# Shaping a nanobody against a bacterial SRPBCC family protein

Target, a bacterial SRPBCC family protein: MDDGFAHITSVHSSCMPEKAFARLSDLSQLTDWNFNLKEIQMMGENLARGVLKLNGESILIRLSMDQEMRILHFHLGNSMDSLIPRIMIRVLSHSFQGESTTGCVITMIAWKVAGMDEERWRGLKAAHEYEILQIKAILESKEC

Starting nanobody: EVQLVESGGGLVQAGGSLRLSCVASGITGDLDGMAWYRQPPGNERDWVATIIKEFLFYADSVKGRFTVSRDNAKNTLYLQMNSLEPEDTATYYCWDPRRMIWGQGTLVTVSS

Predicted starting complex, target first:
């Protein structure tokens, strides 16, 4: 039975895992790869306001991270009291698989909220399929 | 080898229309998750439009004037540009992030 409450995308990159994590953890550069945002305004360390392309809404974005596990959690909401975890990115070094450290796997998870419109959910999934490729392209240009 | 070749650029009067083409060679399957960018003279490349599955996305500056589409039988991505303005003057590129390739670009000049 498929409950349909999560979408997972993943890509392999030759970028060093610590550089990939550092690049993806910089919230001020989120619009470089996050396709659904057309602008972002920093409000503090790891907190920003963005405007969504798909529906034009303003949202707050809080980034929480686990440096050791290289996990990024993006919390979204309309107010500080309504932030919920919506997007996670994990950067997994190839060294955890017994190989050299010359690359990583980047996995992005999106969680569907209860009552979300199916068209909006399909649009978010499509955007993430594009975004994971944008992440790979950015990391493998000259930043790594 | 995969290549993207843009065409259809040229000189056009303000208010006019152009249709740009991006022919993809060496790609198997449907063209999906591809984009148009433009580079105005002396500036960086700006995003214009993206097509992902049935979803179409446009920069605010071109919404309602430009339409992105594809013809998978011809391996071609299109950009229909209507109501052109001088600020639309740029070299237009197609972008395939899956293969990390850009086309060579096609110049569009819009005169007032």

The site is mostly helical, running from target Glu119 to Glu140, with Phe35, Lys53 and Leu54 in loops and Lys38 on a strand. The nanobody meets it with CDR2, CDR3 and framework residues Trp47 and Asp60. Numbering is sequential along each chain and follows no antibody scheme.

All structures and outcomes here are model predictions, and experiments might show otherwise. Each candidate is built from, and compared with, the best design so far, called the baseline.

## CDR2 and its CDR3 neighbors

What does glutamine in place of Thr50, in CDR2, do?

Result: The modelled interface improves, and Gln50 enters the baseline. Threonine lies against target Phe35 and Tyr130, whereas glutamine keeps only Phe35. Binder Lys53 reaches target Glu129, but binder Asp60 loses its salt bridge to Lys38, and binder Trp95 leaves Gln134 and Ala137. These contacts do not explain the gain.

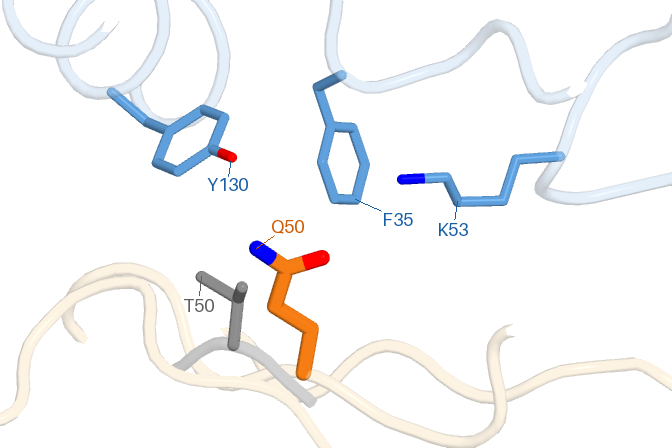
Glutamine in place of Thr50 near target Phe35, Lys53 and Tyr130, with the old side chain gray, the new one orange and target residues blue. In every panel, a dashed line is a polar contact in that particular model; some don't hold up in repeat predictions, and the text doesn't count them.

How does a candidate fare with leucine in place of Ile52 and, in CDR3, serine in place of Met100?

Result: It scores level with the baseline, which stays. Leucine keeps isoleucine's contacts with target Phe35, Ala126 and Tyr130 and adds Ala127. Methionine rests on target Ile138, while the short serine only grazes Ala137. Both substitutions may be neutral, or they may offset each other.

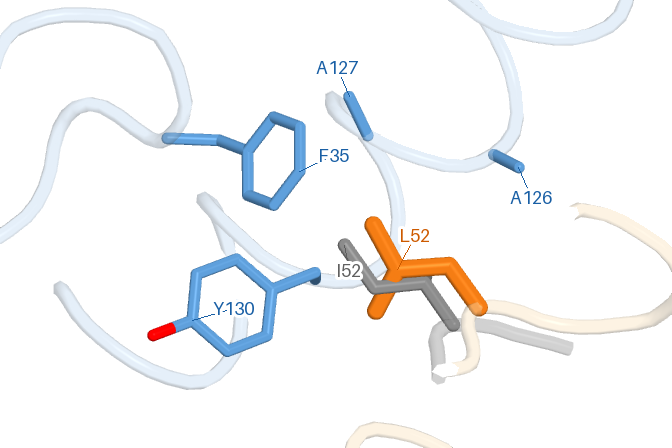
Leucine in place of Ile52, with target Phe35, Ala126, Ala127 and Tyr130.

What follows from tyrosine in place of Ile52 and leucine in place of Phe55?

Result: The predicted loss is large, and the candidate is dropped. In the baseline, Ile52 sits between target Phe35 and the helix, and Phe55 covers target Arg122, Gly123 and Ala126. The candidate cannot be placed reliably. Tyrosine may crowd its space, or leucine may cover the helix poorly.

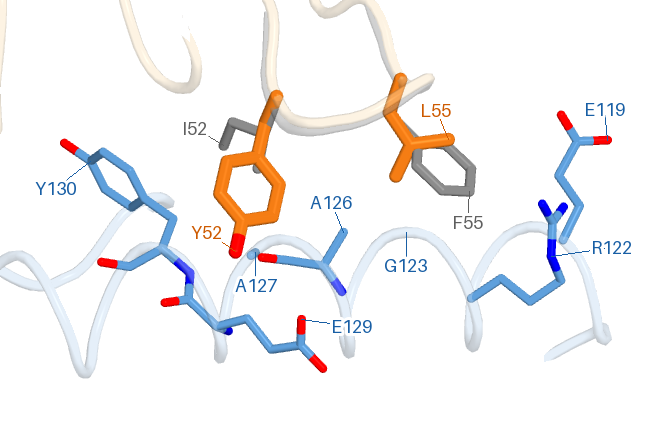
Tyrosine in place of Ile52 and leucine in place of Phe55, laid onto the earlier pose beside target Arg122, Gly123, Ala126 and Tyr130.

What about arginine in place of binder Lys53, with valine in place of Pro97 in CDR3?

Result: The pair is computed to be unfavorable and is not kept. Arginine retains the contact with target Ala126 and forms a salt bridge with Glu129, and valine meets Tyr130 as proline does. However, binder Gln50 and Ile52 both leave target Phe35, with Ile52 gaining Ala127. Losing that hydrophobic contact may cost more than an exposed salt bridge returns.

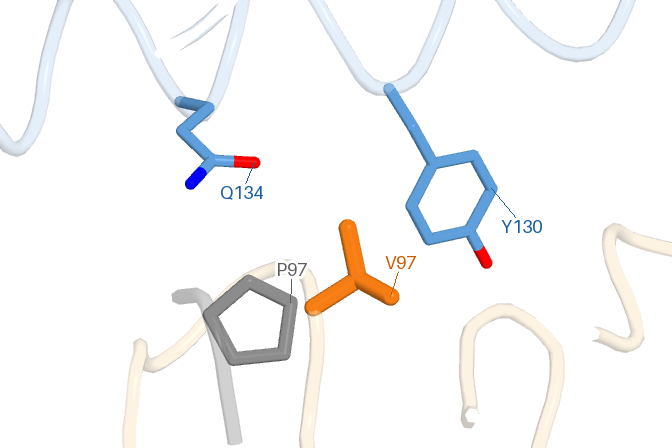
Valine in place of Pro97, with target Tyr130 and Gln134.

What is the effect of valine in place of Phe57, in CDR2?

Result: The modelled interface deteriorates sharply, so Phe57 stays. Its ring lies against target Phe35 and Leu54, and with valine no dependable binding arrangement emerges. Valine is also hydrophobic, so the position probably needs the reach or flat face of a ring.

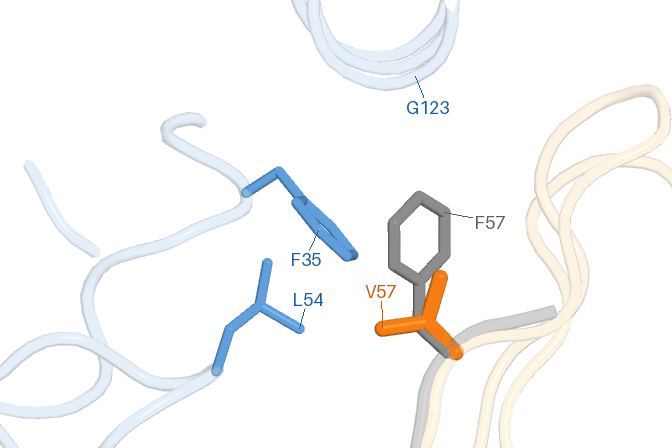
Valine in place of Phe57, laid onto the earlier pose with target Phe35, Leu54 and Gly123.

## Around target Tyr130 and Phe35

What happens with phenylalanine in place of Gly33 in CDR1, leucine in place of Ile52 and tyrosine in place of Phe57?

Result: This candidate scores above the baseline, and all three substitutions carry forward. Glycine hardly reaches target Tyr130, whereas phenylalanine spreads over Glu129, Tyr130 and Leu133. Leu52 trades target Ala126 for Ala127, and Tyr57 keeps Phe35 and Leu54. Binder Trp95 regains its hydrogen bond to Gln134, Gln50 meets Tyr130 and Arg98 meets Leu133, though Phe55 leaves Ala126. Filling the space at 33 is a plausible cause, but the substitutions share the credit.

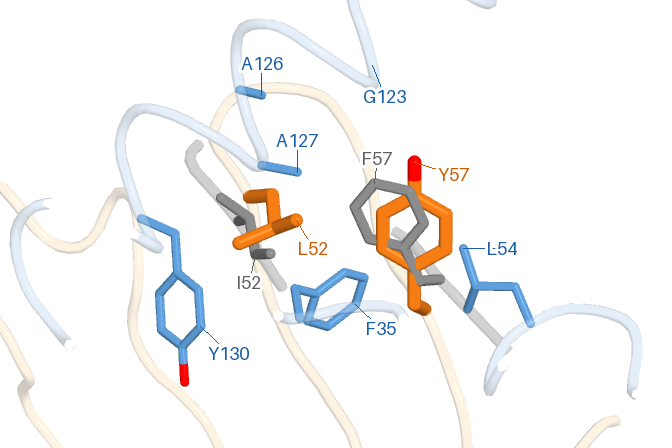
Leucine in place of Ile52 and tyrosine in place of Phe57, with target Phe35, Leu54, Ala127 and Tyr130.

How does the design respond to alanine in place of both Gln50 and Pro97?

Result: There is a predicted gain, and both alanines join the baseline. Ala50 keeps target Phe35 but gives up Tyr130, while Ala97 retains proline's contacts with Tyr130 and Leu133. Binder Tyr57 now hydrogen-bonds to the backbone of target Gly123, Phe55 returns to Ala126, and Asp60 again pairs with Lys38, although Arg98 slips from Leu133. With Phe33 present, smaller neighbors may let the surfaces settle together.

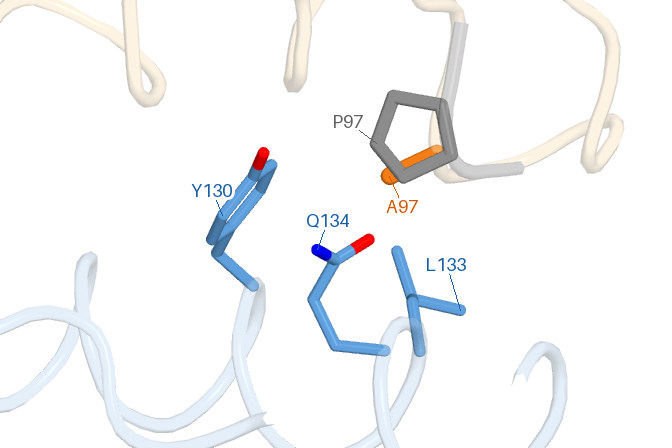
Alanine in place of Pro97, with target Tyr130, Leu133 and Gln134.

What comes of glycine in place of Phe33 and phenylalanine in place of Tyr57?

Result: The candidate scores far below the baseline and is set aside. Its placement is uncertain. It lacks both the ring covering target Glu129, Tyr130 and Leu133 and the hydroxyl able to bond to Gly123. Earlier designs manage with Gly33 and Phe57, so the cost seems to depend on the surroundings, which now include Ala50 and Ala97.

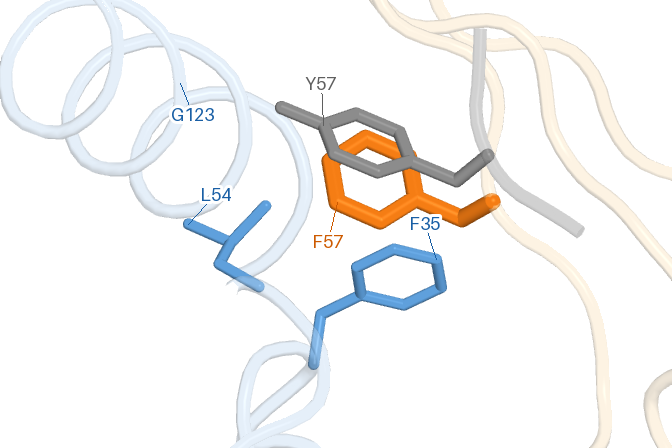
Phenylalanine in place of Tyr57, with target Phe35, Leu54 and Gly123.

## Along the helical face

Consider tyrosine in place of Leu52, leucine in place of Phe55 and phenylalanine in place of Trp95 in CDR3. How do they fare?

Result: They are computed to be strongly unfavorable and are discarded. The nanobody docks differently. Residue 52 leaves target Phe35 and Ala127, lying instead against Tyr130 and Leu133, with hydrogen bonds to the Leu133 backbone and Gln134. Leu55 finds no lasting partner. Phe95, lacking tryptophan's hydrogen-bond donor, moves from around target Gln134 to Gly123, Ala126 and Ala127. The new bonds apparently cannot replace the original fit.

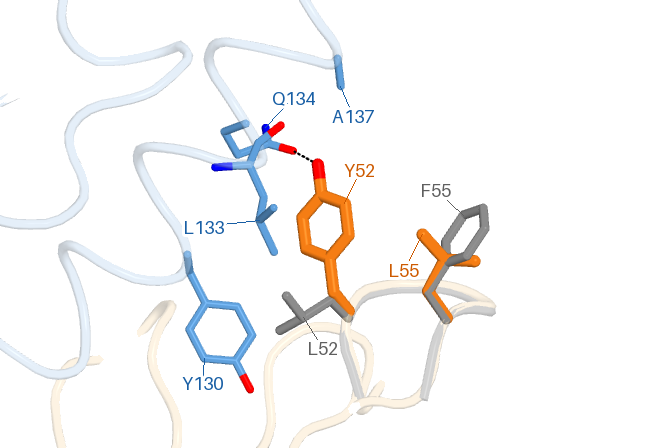
Tyrosine in place of Leu52 and leucine in place of Phe55, with the old binder laid onto the new pose by target Tyr130, Leu133, Gln134 and Ala137.

What does glutamine in place of binder Glu54, in CDR2, change?

Result: The modelled interface is essentially unchanged, and Glu54 stays. Its starting salt bridge with target Arg122 is only a glancing contact in this baseline. Glutamine makes no persistent contact, while binder Phe55 gains target Glu119. The charge appears to contribute little here.

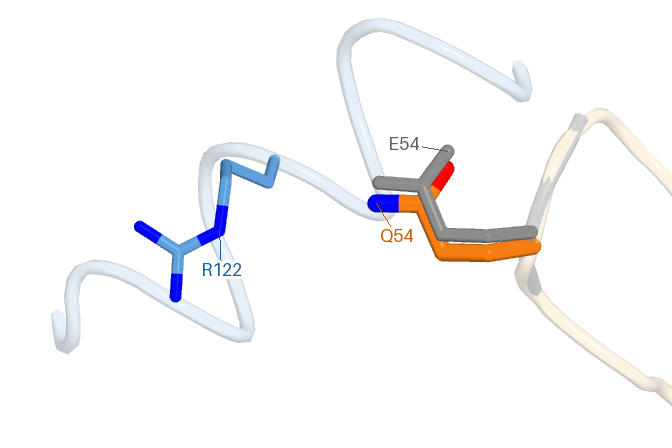
Glutamine in place of Glu54, with target Arg122.

What results from tyrosine in place of Phe33, proline in place of binder Lys53 and aspartate in place of Tyr57?

Result: A large predicted loss leaves the baseline as it is. The candidate has no trustworthy placement. Proline cannot make lysine's salt bridge to target Glu129 and may distort CDR2. Aspartate puts a charge where a ring meets target Phe35 and Leu54, and Tyr33 adds a hydroxyl to the ring beside Tyr130. Their separate costs are unknown.

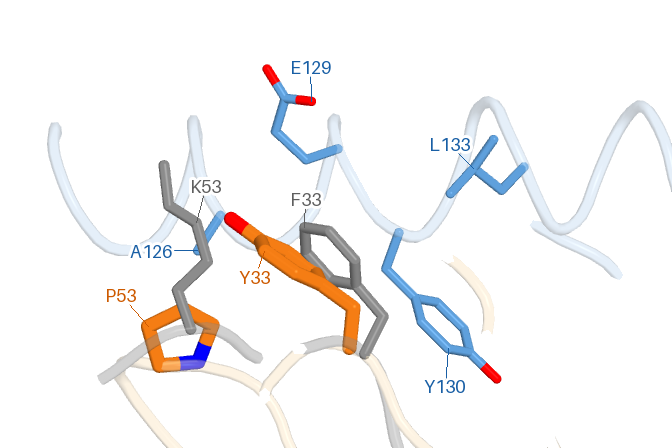
Tyrosine in place of Phe33 and proline in place of Lys53, with target Ala126, Glu129, Tyr130 and Leu133.

How do alanine in place of Leu52 and glycine in place of Phe55 affect the design?

Result: The modelled interface deteriorates badly, and neither is kept. The nanobody shifts to another orientation. Ala52 loses target Phe35 and Ala127 and only brushes Tyr130, and Gly55 holds nothing of Arg122, Gly123 or Ala126. The small residues on this stretch of target helix probably need binder side chains large enough to reach them.

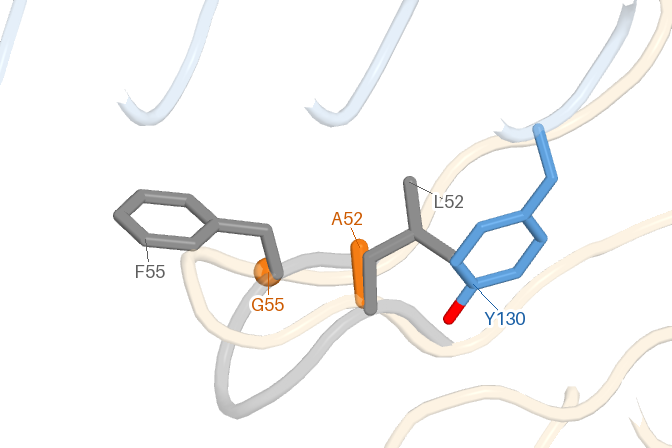
Alanine in place of Leu52 and glycine in place of Phe55, with the old binder laid onto the new pose near target Tyr130.

## CDR1 and CDR3 near target Leu133

What is the outcome with tyrosine in place of Phe33, leucine in place of Phe55 and lysine in place of Arg98 in CDR3?

Result: The candidate scores below the baseline and goes no further. Tyr33 keeps phenylalanine's contacts and adds a hydrogen bond to target Glu129. Lys98, like arginine, only skims Leu133. Leu55 keeps Arg122 but loses Gly123 and Ala126, while binder Leu52 leaves Ala127 and binder Lys53 leaves Ala126. Thinner coverage of the helix is the likeliest cause, though it is not isolated.

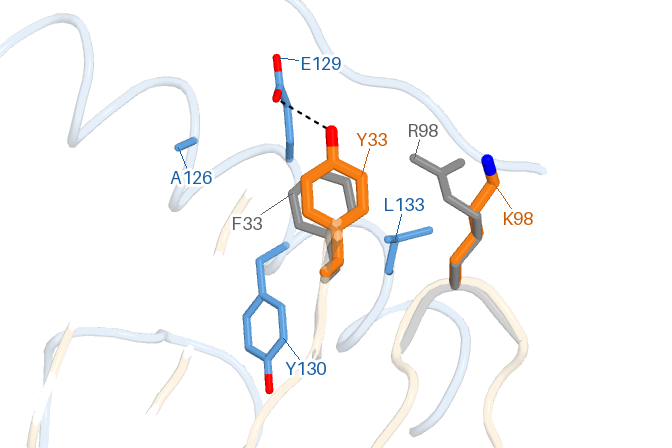
Tyrosine in place of Phe33 and lysine in place of Arg98, with target Ala126, Glu129, Tyr130 and Leu133.

What does isoleucine in place of Phe33 do alone?

Result: It is computed to be unfavorable, so Phe33 remains. Isoleucine touches target Tyr130 but misses Glu129 and Leu133. Binder Arg98 takes up those two, with a salt bridge to Glu129, and binder Tyr37 hydrogen-bonds to Tyr130. Meanwhile Leu52 loses Ala127, Tyr57 its bond to Gly123, and Trp95 its contact with Tyr130. The broad ring seems both to cover more surface and to help seat its neighbors.

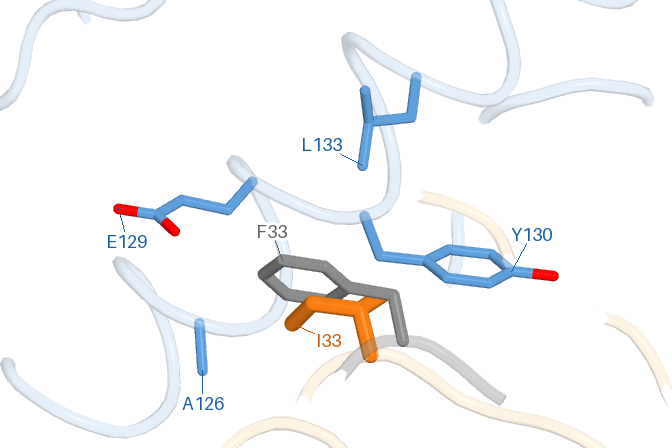
Isoleucine in place of Phe33, with target Ala126, Glu129, Tyr130 and Leu133.

What happens with tryptophan in place of both Phe33 and Phe55, plus arginine in place of Met100?

Result: The predicted loss is severe, and the baseline stands. No credible docked arrangement is found. The larger rings may not fit where the phenylalanines lie along the helix, and arginine brings positive charge to where methionine meets target Lys136 and Ala137. Any of these could be responsible.

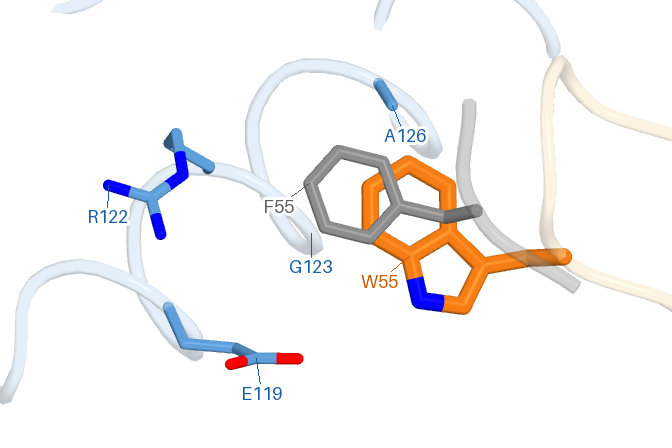
Tryptophan in place of Phe55, with target Glu119, Arg122, Gly123 and Ala126.

What is the effect of glutamine in place of Arg98?

Result: This candidate scores far below the baseline, so Arg98 stays. Arginine makes only marginal contact with target Leu133, yet with glutamine the nanobody is repositioned, and the backbone of residue 98 hydrogen-bonds to target Lys53. The old contact does not explain so large an effect. Charge or loop shape may matter, since the candidate with Lys98 suffers less.

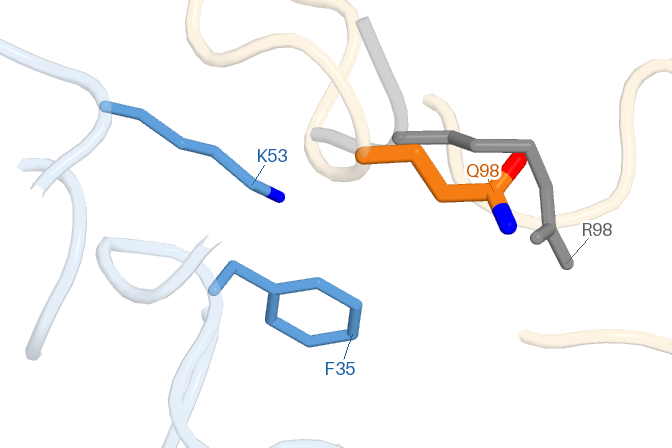
Glutamine in place of Arg98, with the old binder laid onto the new pose near target Phe35 and Lys53.

## What the target wants from a binder

The best design carries Phe33, Ala50, Leu52, Tyr57 and Ala97. It scores far above the starting nanobody, and its interface is predicted with confidence.

Final nanobody: EVQLVESGGGLVQAGGSLRLSCVASGITGDLDFMAWYRQPPGNERDWVAAILKEFLYYADSVKGRFTVSRDNAKNTLYLQMNSLEPEDTATYYCWDARRMIWGQGTLVTVSS

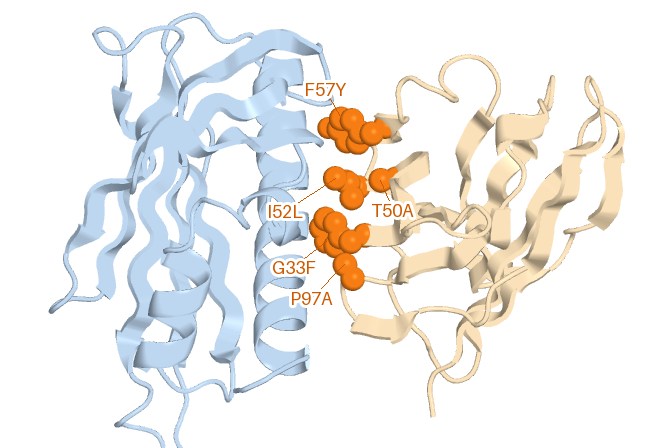
The final complex, with the target pale blue, the binder pale orange and side chains that differ from the start as orange spheres.

The predictions favor close, largely hydrophobic coverage of the helical face and target Phe35. Binder position 33 suits phenylalanine, spanning Glu129, Tyr130 and Leu133. Position 52 suits leucine or isoleucine between Phe35 and Tyr130, and 55 suits phenylalanine over Arg122, Gly123 and Ala126. Position 57 wants a ring against target Phe35 and Leu54, with tyrosine also able to bond to the Gly123 backbone. Alanines at 50 and 97, tested together, suit this arrangement.

The best model also keeps binder Trp95 bonded to Gln134, Trp47 against target Phe35 and Lys53, and Met100 beside Lys136 and Ala137. Salt bridges join binder Lys53 to Glu129 and binder Asp60 to Lys38. None of these binder residues is varied alone, so their individual worth is uncertain. Binder position 54 tolerates losing its charge.

The predictions argue against valine at 57, isoleucine at 33 and glutamine at 98. On the weaker evidence of combined substitutions, they also disfavor tyrosine or alanine at 52, a smaller residue at 55, aspartate at 57, and tryptophans at 33 and 55. An added hydrogen bond or salt bridge brings no predicted gain in the candidates where the hydrophobic fit loosens.